Substitutions in a nanobody against a VRR-NUC domain protein

The target is a VRR-NUC domain-containing protein from Paracoccaceae, and the sequence used may be just one domain of it. The site combines a short strand, parts of two helices and nearby loops.

Target sequence: MKERTIQNKILIALSKEYAGRSIWWTNDTGVAKSMDGKRTISFGLKGSPDILGCLGGRFIGIEVKTESGKQREAQAKFQKAFERAGGVYIIARSVEDALSAVRTIASA

Starting nanobody: DVQLVESGGGLVQPGGSLRLSCAASGRTFSIHAMGWFRQAPGKEREFVVAINHNGDTDDAVSLEGRFTISRDNAKNTVYLQINSLRPEDTAVYYCASLNVTSAKGFFRENLVHYWGQGTLVTVSS

This is the structural model for those sequences.
Amino acid sequence: MKERTIQNKILIALSKEYAGRSIWWTNDTGVAKSMDGKRTISFGLKGSPDILGCLGGRFIGIEVKTESGKQREAQAKFQKAFERAGGVYIIARSVEDALSAVRTIASA
Amino acid sequence: DVQLVESGGGLVQPGGSLRLSCAASGRTFSIHAMGWFRQAPGKEREFVVAINHNGDTDDAVSLEGRFTISRDNAKNTVYLQINSLRPEDTAVYYCASLNVTSAKGFFRENLVHYWGQGTLVTVSS
Repeated sequence: MKERTIQNKILIALSKEYAGRSIWWTNDTGVAKSMDGKRTISFGLKGSPDILGCLGGRFIGIEVKTESGKQREAQAKFQKAFERAGGVYIIARSVEDALSAVRTIASA
Repeated sequence: DVQLVESGGGLVQPGGSLRLSCAASGRTFSIHAMGWFRQAPGKEREFVVAINHNGDTDDAVSLEGRFTISRDNAKNTVYLQINSLRPEDTAVYYCASLNVTSAKGFFRENLVHYWGQGTLVTVSS
């Protein structure tokens, strides 16, 4: 299953389970070429996770990986900074990984 | 399905050292935070130290630098090195895993997702 499909399913599931008390969105980062093809444009915060959300005043970042996917150095640096700022980080390889983790956060 | 198996407990003299091991099976090691709790006779189980998948550590209790956690990714194992052992360190030591990647603030008994069976450390009186 592709990462984008997992991301979308996570968004739907979390939005349904925590309706009225949470907000979740996809967080796009990357590099693109300008319309004339002559410049490289960076967008988003490097290493930030695929999904961001707020639940009960907690800022949550969800990094989606395939079963064999490894966290890149930029992602690990972001995670450390995010946690220092008071955010909670999740690495998920499935929809159930993400739901299980968010449920633990919600009960804390 | 996740199992945590501790080993390395035993009888030691005051001032000695001991290394505990926790072998993890399943997916916990690669994405979830892991750590150690201990329970002395007649006391509540208390948090000792945790490590996340990146090697970042978190201490809930000041133990004067005597307790060090580390990890070996090749063996899916975390270690607890205990130095300068004292009689008050006598306890059952439990390996624990969360189902959250972040460790800080989450290593509380009611939030632990998987527990090991425990390994007894006795420091001679």

All structures here are computed, so every effect on binding is a prediction and not a measurement. Residues are numbered sequentially along each chain, without an antibody numbering scheme.

At the start, the binder's CDR3 pairs with the target strand at Y89 and rests against the helix bearing T104. CDR2 meets target Q71, Q79 and K80, while CDR1 reaches target E67, I91, R93 and D97. Each variant is compared with the template, the best design so far.

What does H53Y do in CDR2? Predicted affinity decreases sharply. The histidine lies against target Q71 and I91 and hydrogen bonds to Q79. The larger ring may not fit, but the variant cannot be placed reliably, so its contacts are unknown.

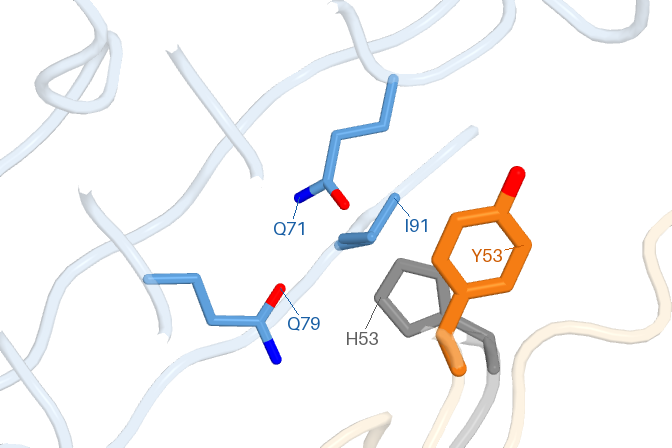
H53Y overlaid on the earlier pose, with the old side chain gray, the new one orange, and target Q71, Q79 and I91 blue. Throughout, dashed lines are the polar contacts of just the one model drawn; some don't hold up in repeat predictions, and the text doesn't count them.

How does N99L fare in CDR3? It brings a large predicted loss. The asparagine hydrogen bonds to target S100 and T104. The leucine variant has no trustworthy pose, which leaves the cause open.

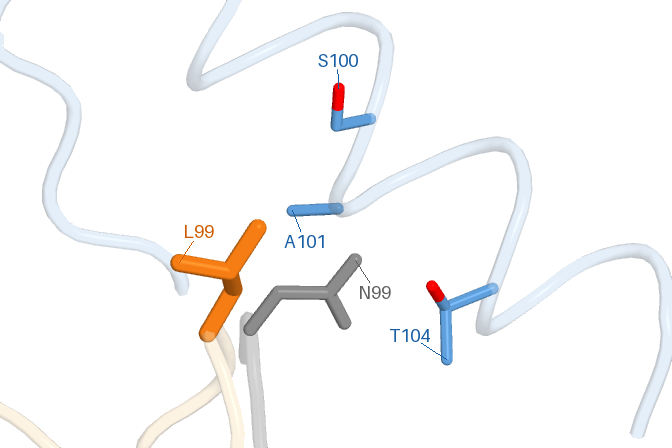
N99L beside target S100, A101 and T104.

What about N54T in CDR2? It is expected to hurt. The asparagine's hydrogen bond to target Q71 gives way to threonine resting on target K80. Binder N52 gains a bond to target E83, but binder S30 loses one to target R93. Threonine may lack the amide's reach.

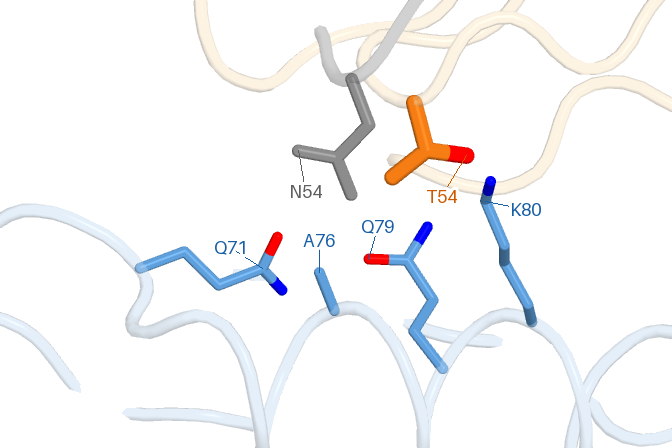
N54T with target Q71, A76, Q79 and K80.

What follows from H53N? Predicted affinity increases, and this variant becomes the template. Asparagine gives up the ring's packing but hydrogen bonds to target Q71 as well as Q79, suggesting that a compact amide suits these glutamines. Binder N52 and S30 change as they do with N54T, so those shifts alone are unlikely to explain the gain.

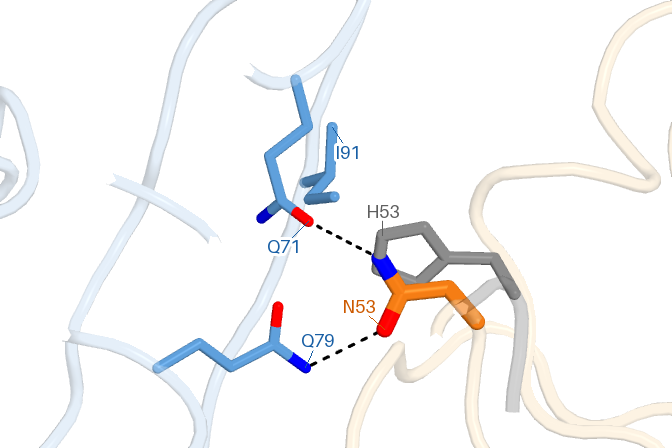
H53N with target Q71, Q79 and I91.

How does N99L do on this template? It is again far inferior by the score. This time leucine can be placed, lying against target S100 and A101 without the asparagine's hydrogen bonds. Its projecting, branched side chain may sit poorly against the helix.

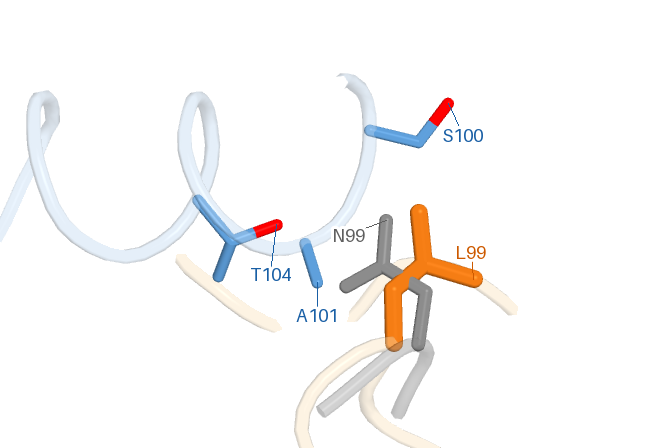
N99L near target S100, A101 and T104.

And N99P? This is a predicted gain, and it is carried forward. Proline also trades the hydrogen bonds for contact with target S100 and A101, so those bonds appear dispensable. Amid some repacking, binder S30 regains target R93 and binder I31 moves from target R93 to D97. Unlike leucine, proline is compact and restricts the backbone, which may hold CDR3 in a useful shape.

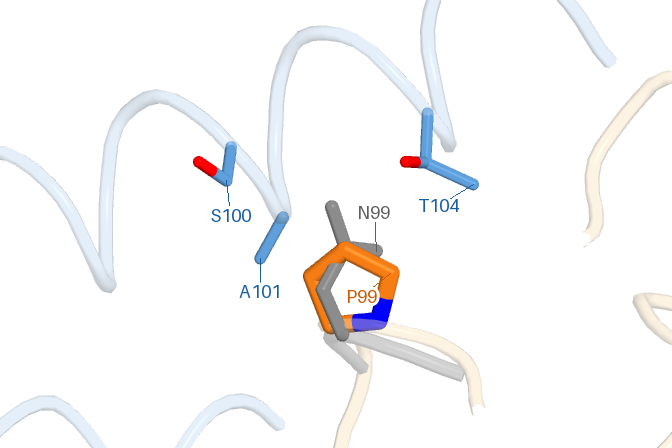
N99P with target S100, A101 and T104.

What happens with N52G? Predicted affinity decreases greatly. Glycine loses the hydrogen bond to target E83. Binder N53 and N54 also release target Q71, and N54 releases target Q79, so N52 probably helps organize its neighbors.

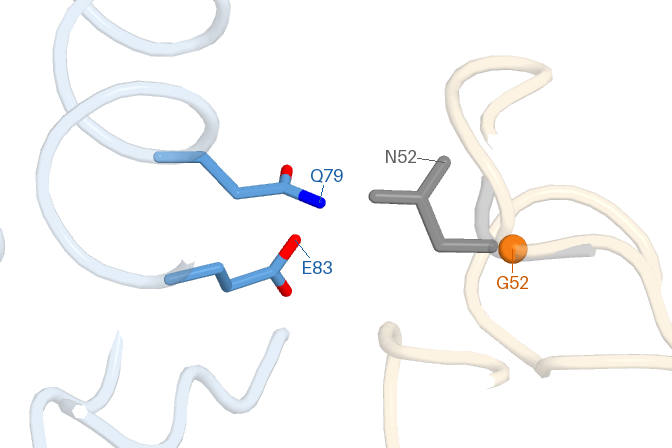
N52G beside target Q79 and E83.

Where does F106H lead? It gives a large predicted loss. In CDR3, phenylalanine covers target V88, I105 and A108, whereas histidine retains only V88. A smaller, more polar ring seems a poor match for this hydrophobic patch.

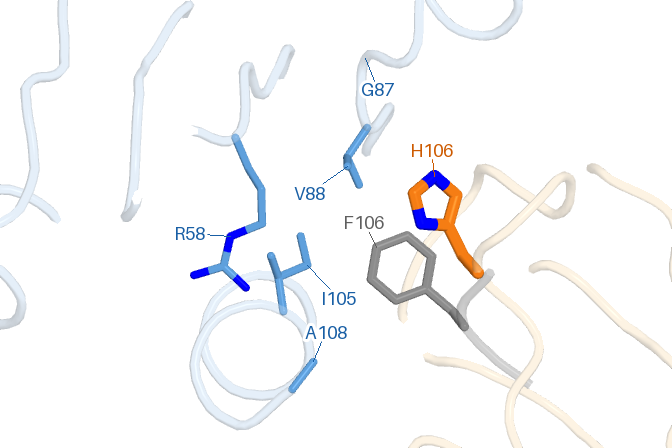
F106H with target V88, I105 and A108.

What is the effect of D56T? Predicted affinity is about unchanged, and the template keeps aspartate. That residue forms a salt bridge with target K80 but lies near the negative target E83, while threonine only grazes K80. Lost attraction and relieved repulsion may cancel. Binder N54 also loses its bonds to target Q71 and Q79, at no evident net cost.

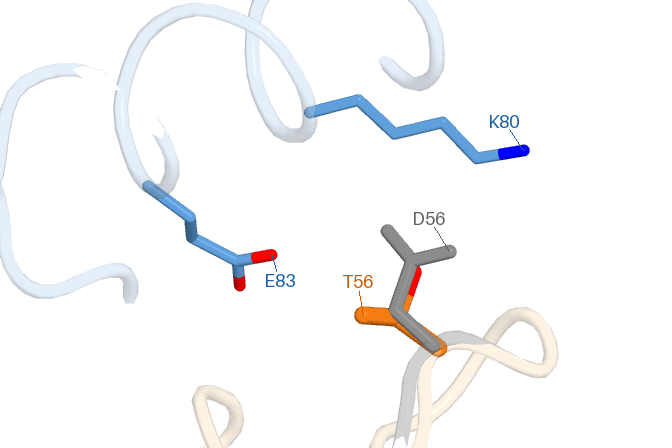
D56T near target K80 and E83.

How does S102R compare? It is expected to hurt badly. Serine hydrogen bonds to target E83 and holds the backbone of target Y89 through both its hydroxyl and its own backbone. Arginine still touches E83 but leaves Y89 for the backbone of target G86 and G87. Its bulk probably disrupts the strand pairing.

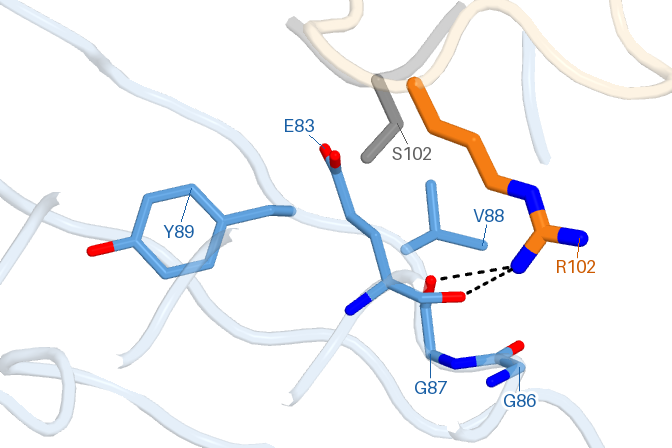
S102R with target E83, G86, G87 and Y89.

What of S102A? This too is a large predicted loss. Alanine makes only glancing contact with target E83 and Y89, and binder T101 shifts a hydrogen bond from the backbone of target I91 to that of Y89. Small size is apparently insufficient without the serine hydroxyl.

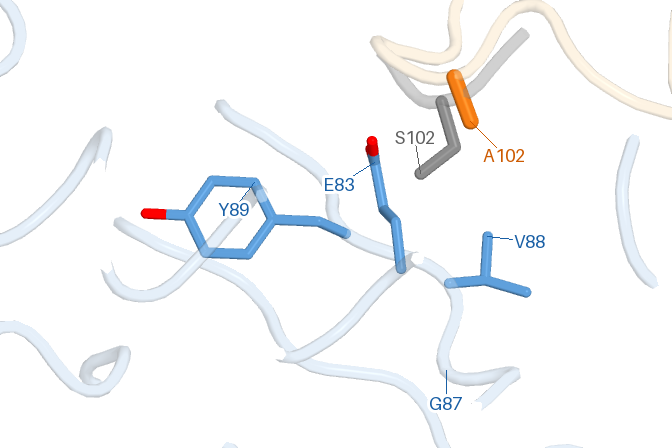
S102A with target E83, V88 and Y89.

What does R27Y do in CDR1? It is roughly level by the score and is not kept. Arginine's salt bridges to target E67 and D97 disappear, tyrosine finds no lasting partner, and binder S30 loses target R93. These charge pairs may contribute little overall, as is common where water competes for them.

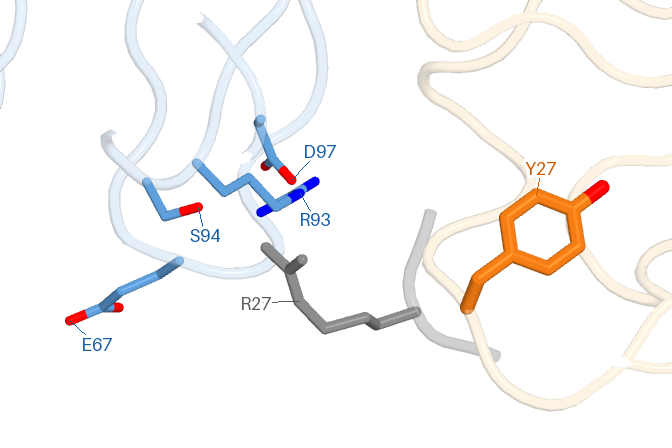
R27Y near target E67, R93 and D97.

And I31D, in the same loop? Predicted affinity holds about steady, so isoleucine stays. Aspartate keeps the contact with target I91, drops that with target D97 and forms a salt bridge with target R93. The bridge may be offset because R93 loses its bond to binder S30 and now lies near the positive binder R27.

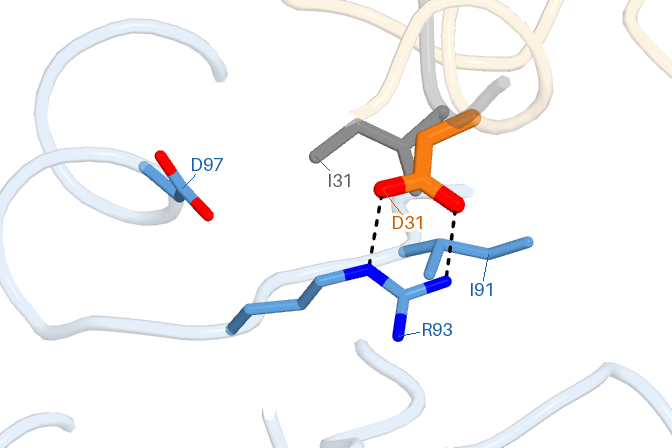
I31D with target I91, R93 and D97.

How does N52H turn out? It is far inferior by the score. Histidine scarcely reaches target E83, to which asparagine hydrogen bonds, and binder N53 and N54 lose the same bonds as with glycine. Polarity alone seems unable to replace the amide's geometry.

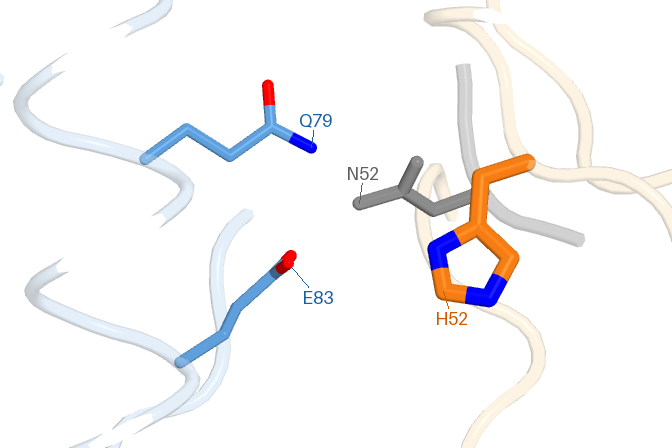
N52H beside target Q79 and E83.

What comes of N52Y? Predicted affinity decreases steeply. Tyrosine has no persistent contact with target E83 or anything else on the target. Binder N54 loses its glutamine partners, and binder T101 loses its backbone pairing with target Y89. Removing this side chain and enlarging it both appear to unsettle the surrounding interface.

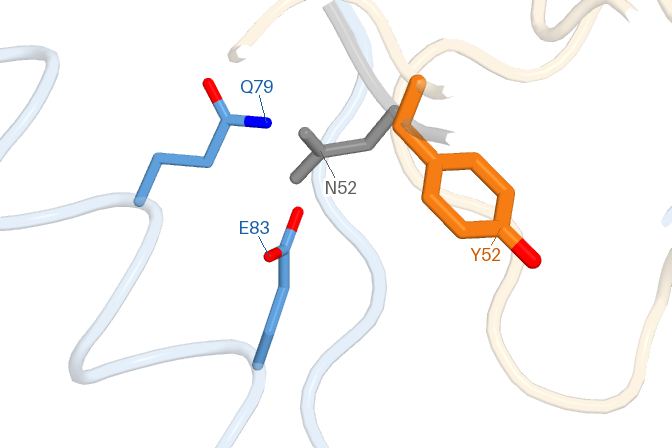
N52Y near target Q79 and E83.

What does F106P bring? It is expected to hurt greatly. Proline leaves target V88, I105 and A108, and contacts rearrange as far away as CDR1, where binder R27 loses target E67. Besides removing the aromatic ring, it may distort the loop.

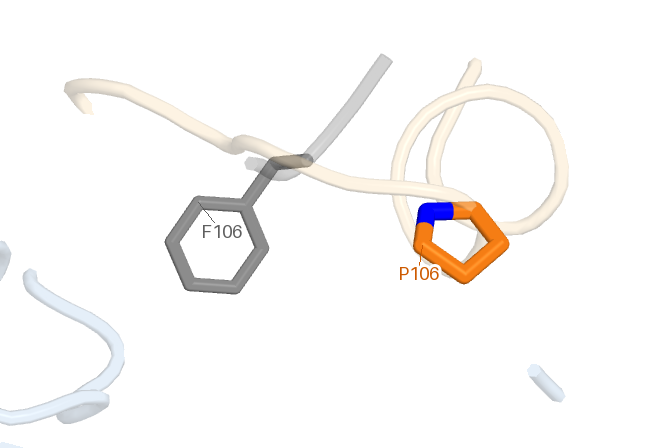
F106P, with the earlier binder overlaid on the new pose.

How about P99Y? The result is a large predicted loss. Tyrosine touches target S100 and A101 just as proline does, and although binder I31 loses target D97, the contacts explain little. Together with leucine, it suggests that this position disfavors bulk and benefits from proline's constraint.

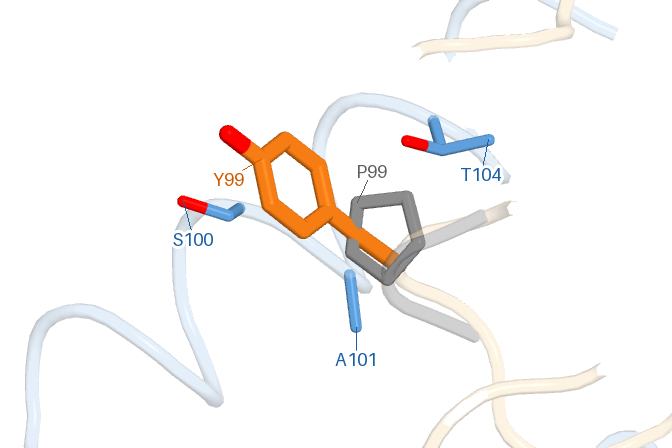
P99Y with target S100, A101 and T104.

What happens with V112Y in CDR3? It is expected to help, and it joins the template. Neither residue makes sustained contact with the target. Binder P99 shifts from target A101 to T104, and binder I31 loses target D97. An indirect effect on loop shape is plausible, but the contacts do not establish a cause.

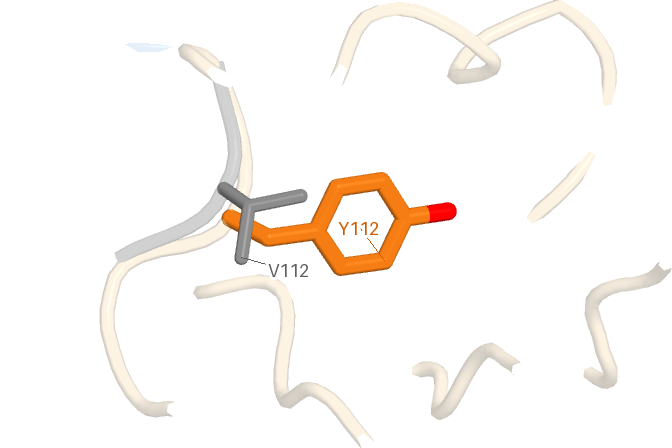
V112Y, with no target residue close enough to draw.

What does F106T do on this template? Predicted affinity decreases, and phenylalanine stays. Threonine fails to hold target V88, I105 and A108, and binder L111 loses contact with target S107. The short, polar side chain probably cannot span the patch.

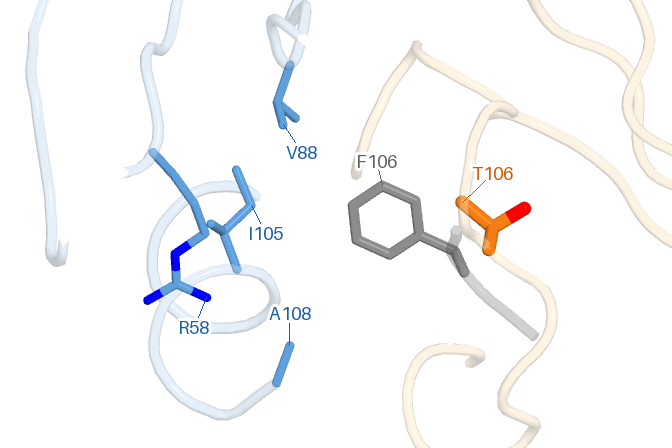
F106T with target V88, I105 and A108.

The best design combines H53N, N99P and V112Y. It is far superior to the start by the score, and its interface is modelled with confidence.

Final sequence: DVQLVESGGGLVQPGGSLRLSCAASGRTFSIHAMGWFRQAPGKEREFVVAINNNGDTDDAVSLEGRFTISRDNAKNTVYLQINSLRPEDTAVYYCASLPVTSAKGFFRENLYHYWGQGTLVTVSS

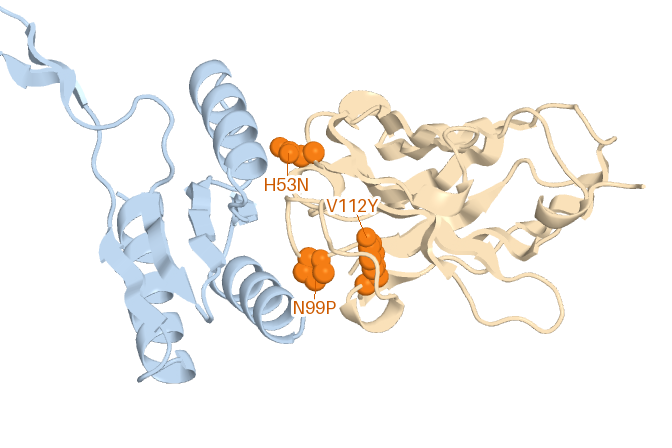
The final complex, with the target pale blue, the binder pale orange and the side chains that differ from the start as orange spheres.

What, then, does this target want? The predictions favor a CDR3 that pairs with the backbone of target Y89 through binder T101 and S102, with the serine hydroxyl also reaching target E83. They favor hydrophobic cover alongside it, with binder F106 over target V88, I105 and A108. Binder V100 and L111 add contact with the helix, though they, like T101, are untested. Proline at binder position 99 and tyrosine at 112 are preferred, possibly for the shape they give the loop.

In CDR2, the predictions favor asparagines at 52, 53 and 54, whose small amides face target E83, Q79 and Q71. Binder positions 27, 31 and 56 each tolerate the change of charge tried there, without a predicted gain. They disfavor rings at binder positions 52 and 53, glycine at 52, threonine at 54, bulky side chains at 99, and giving up either the serine at 102 or the phenylalanine at 106.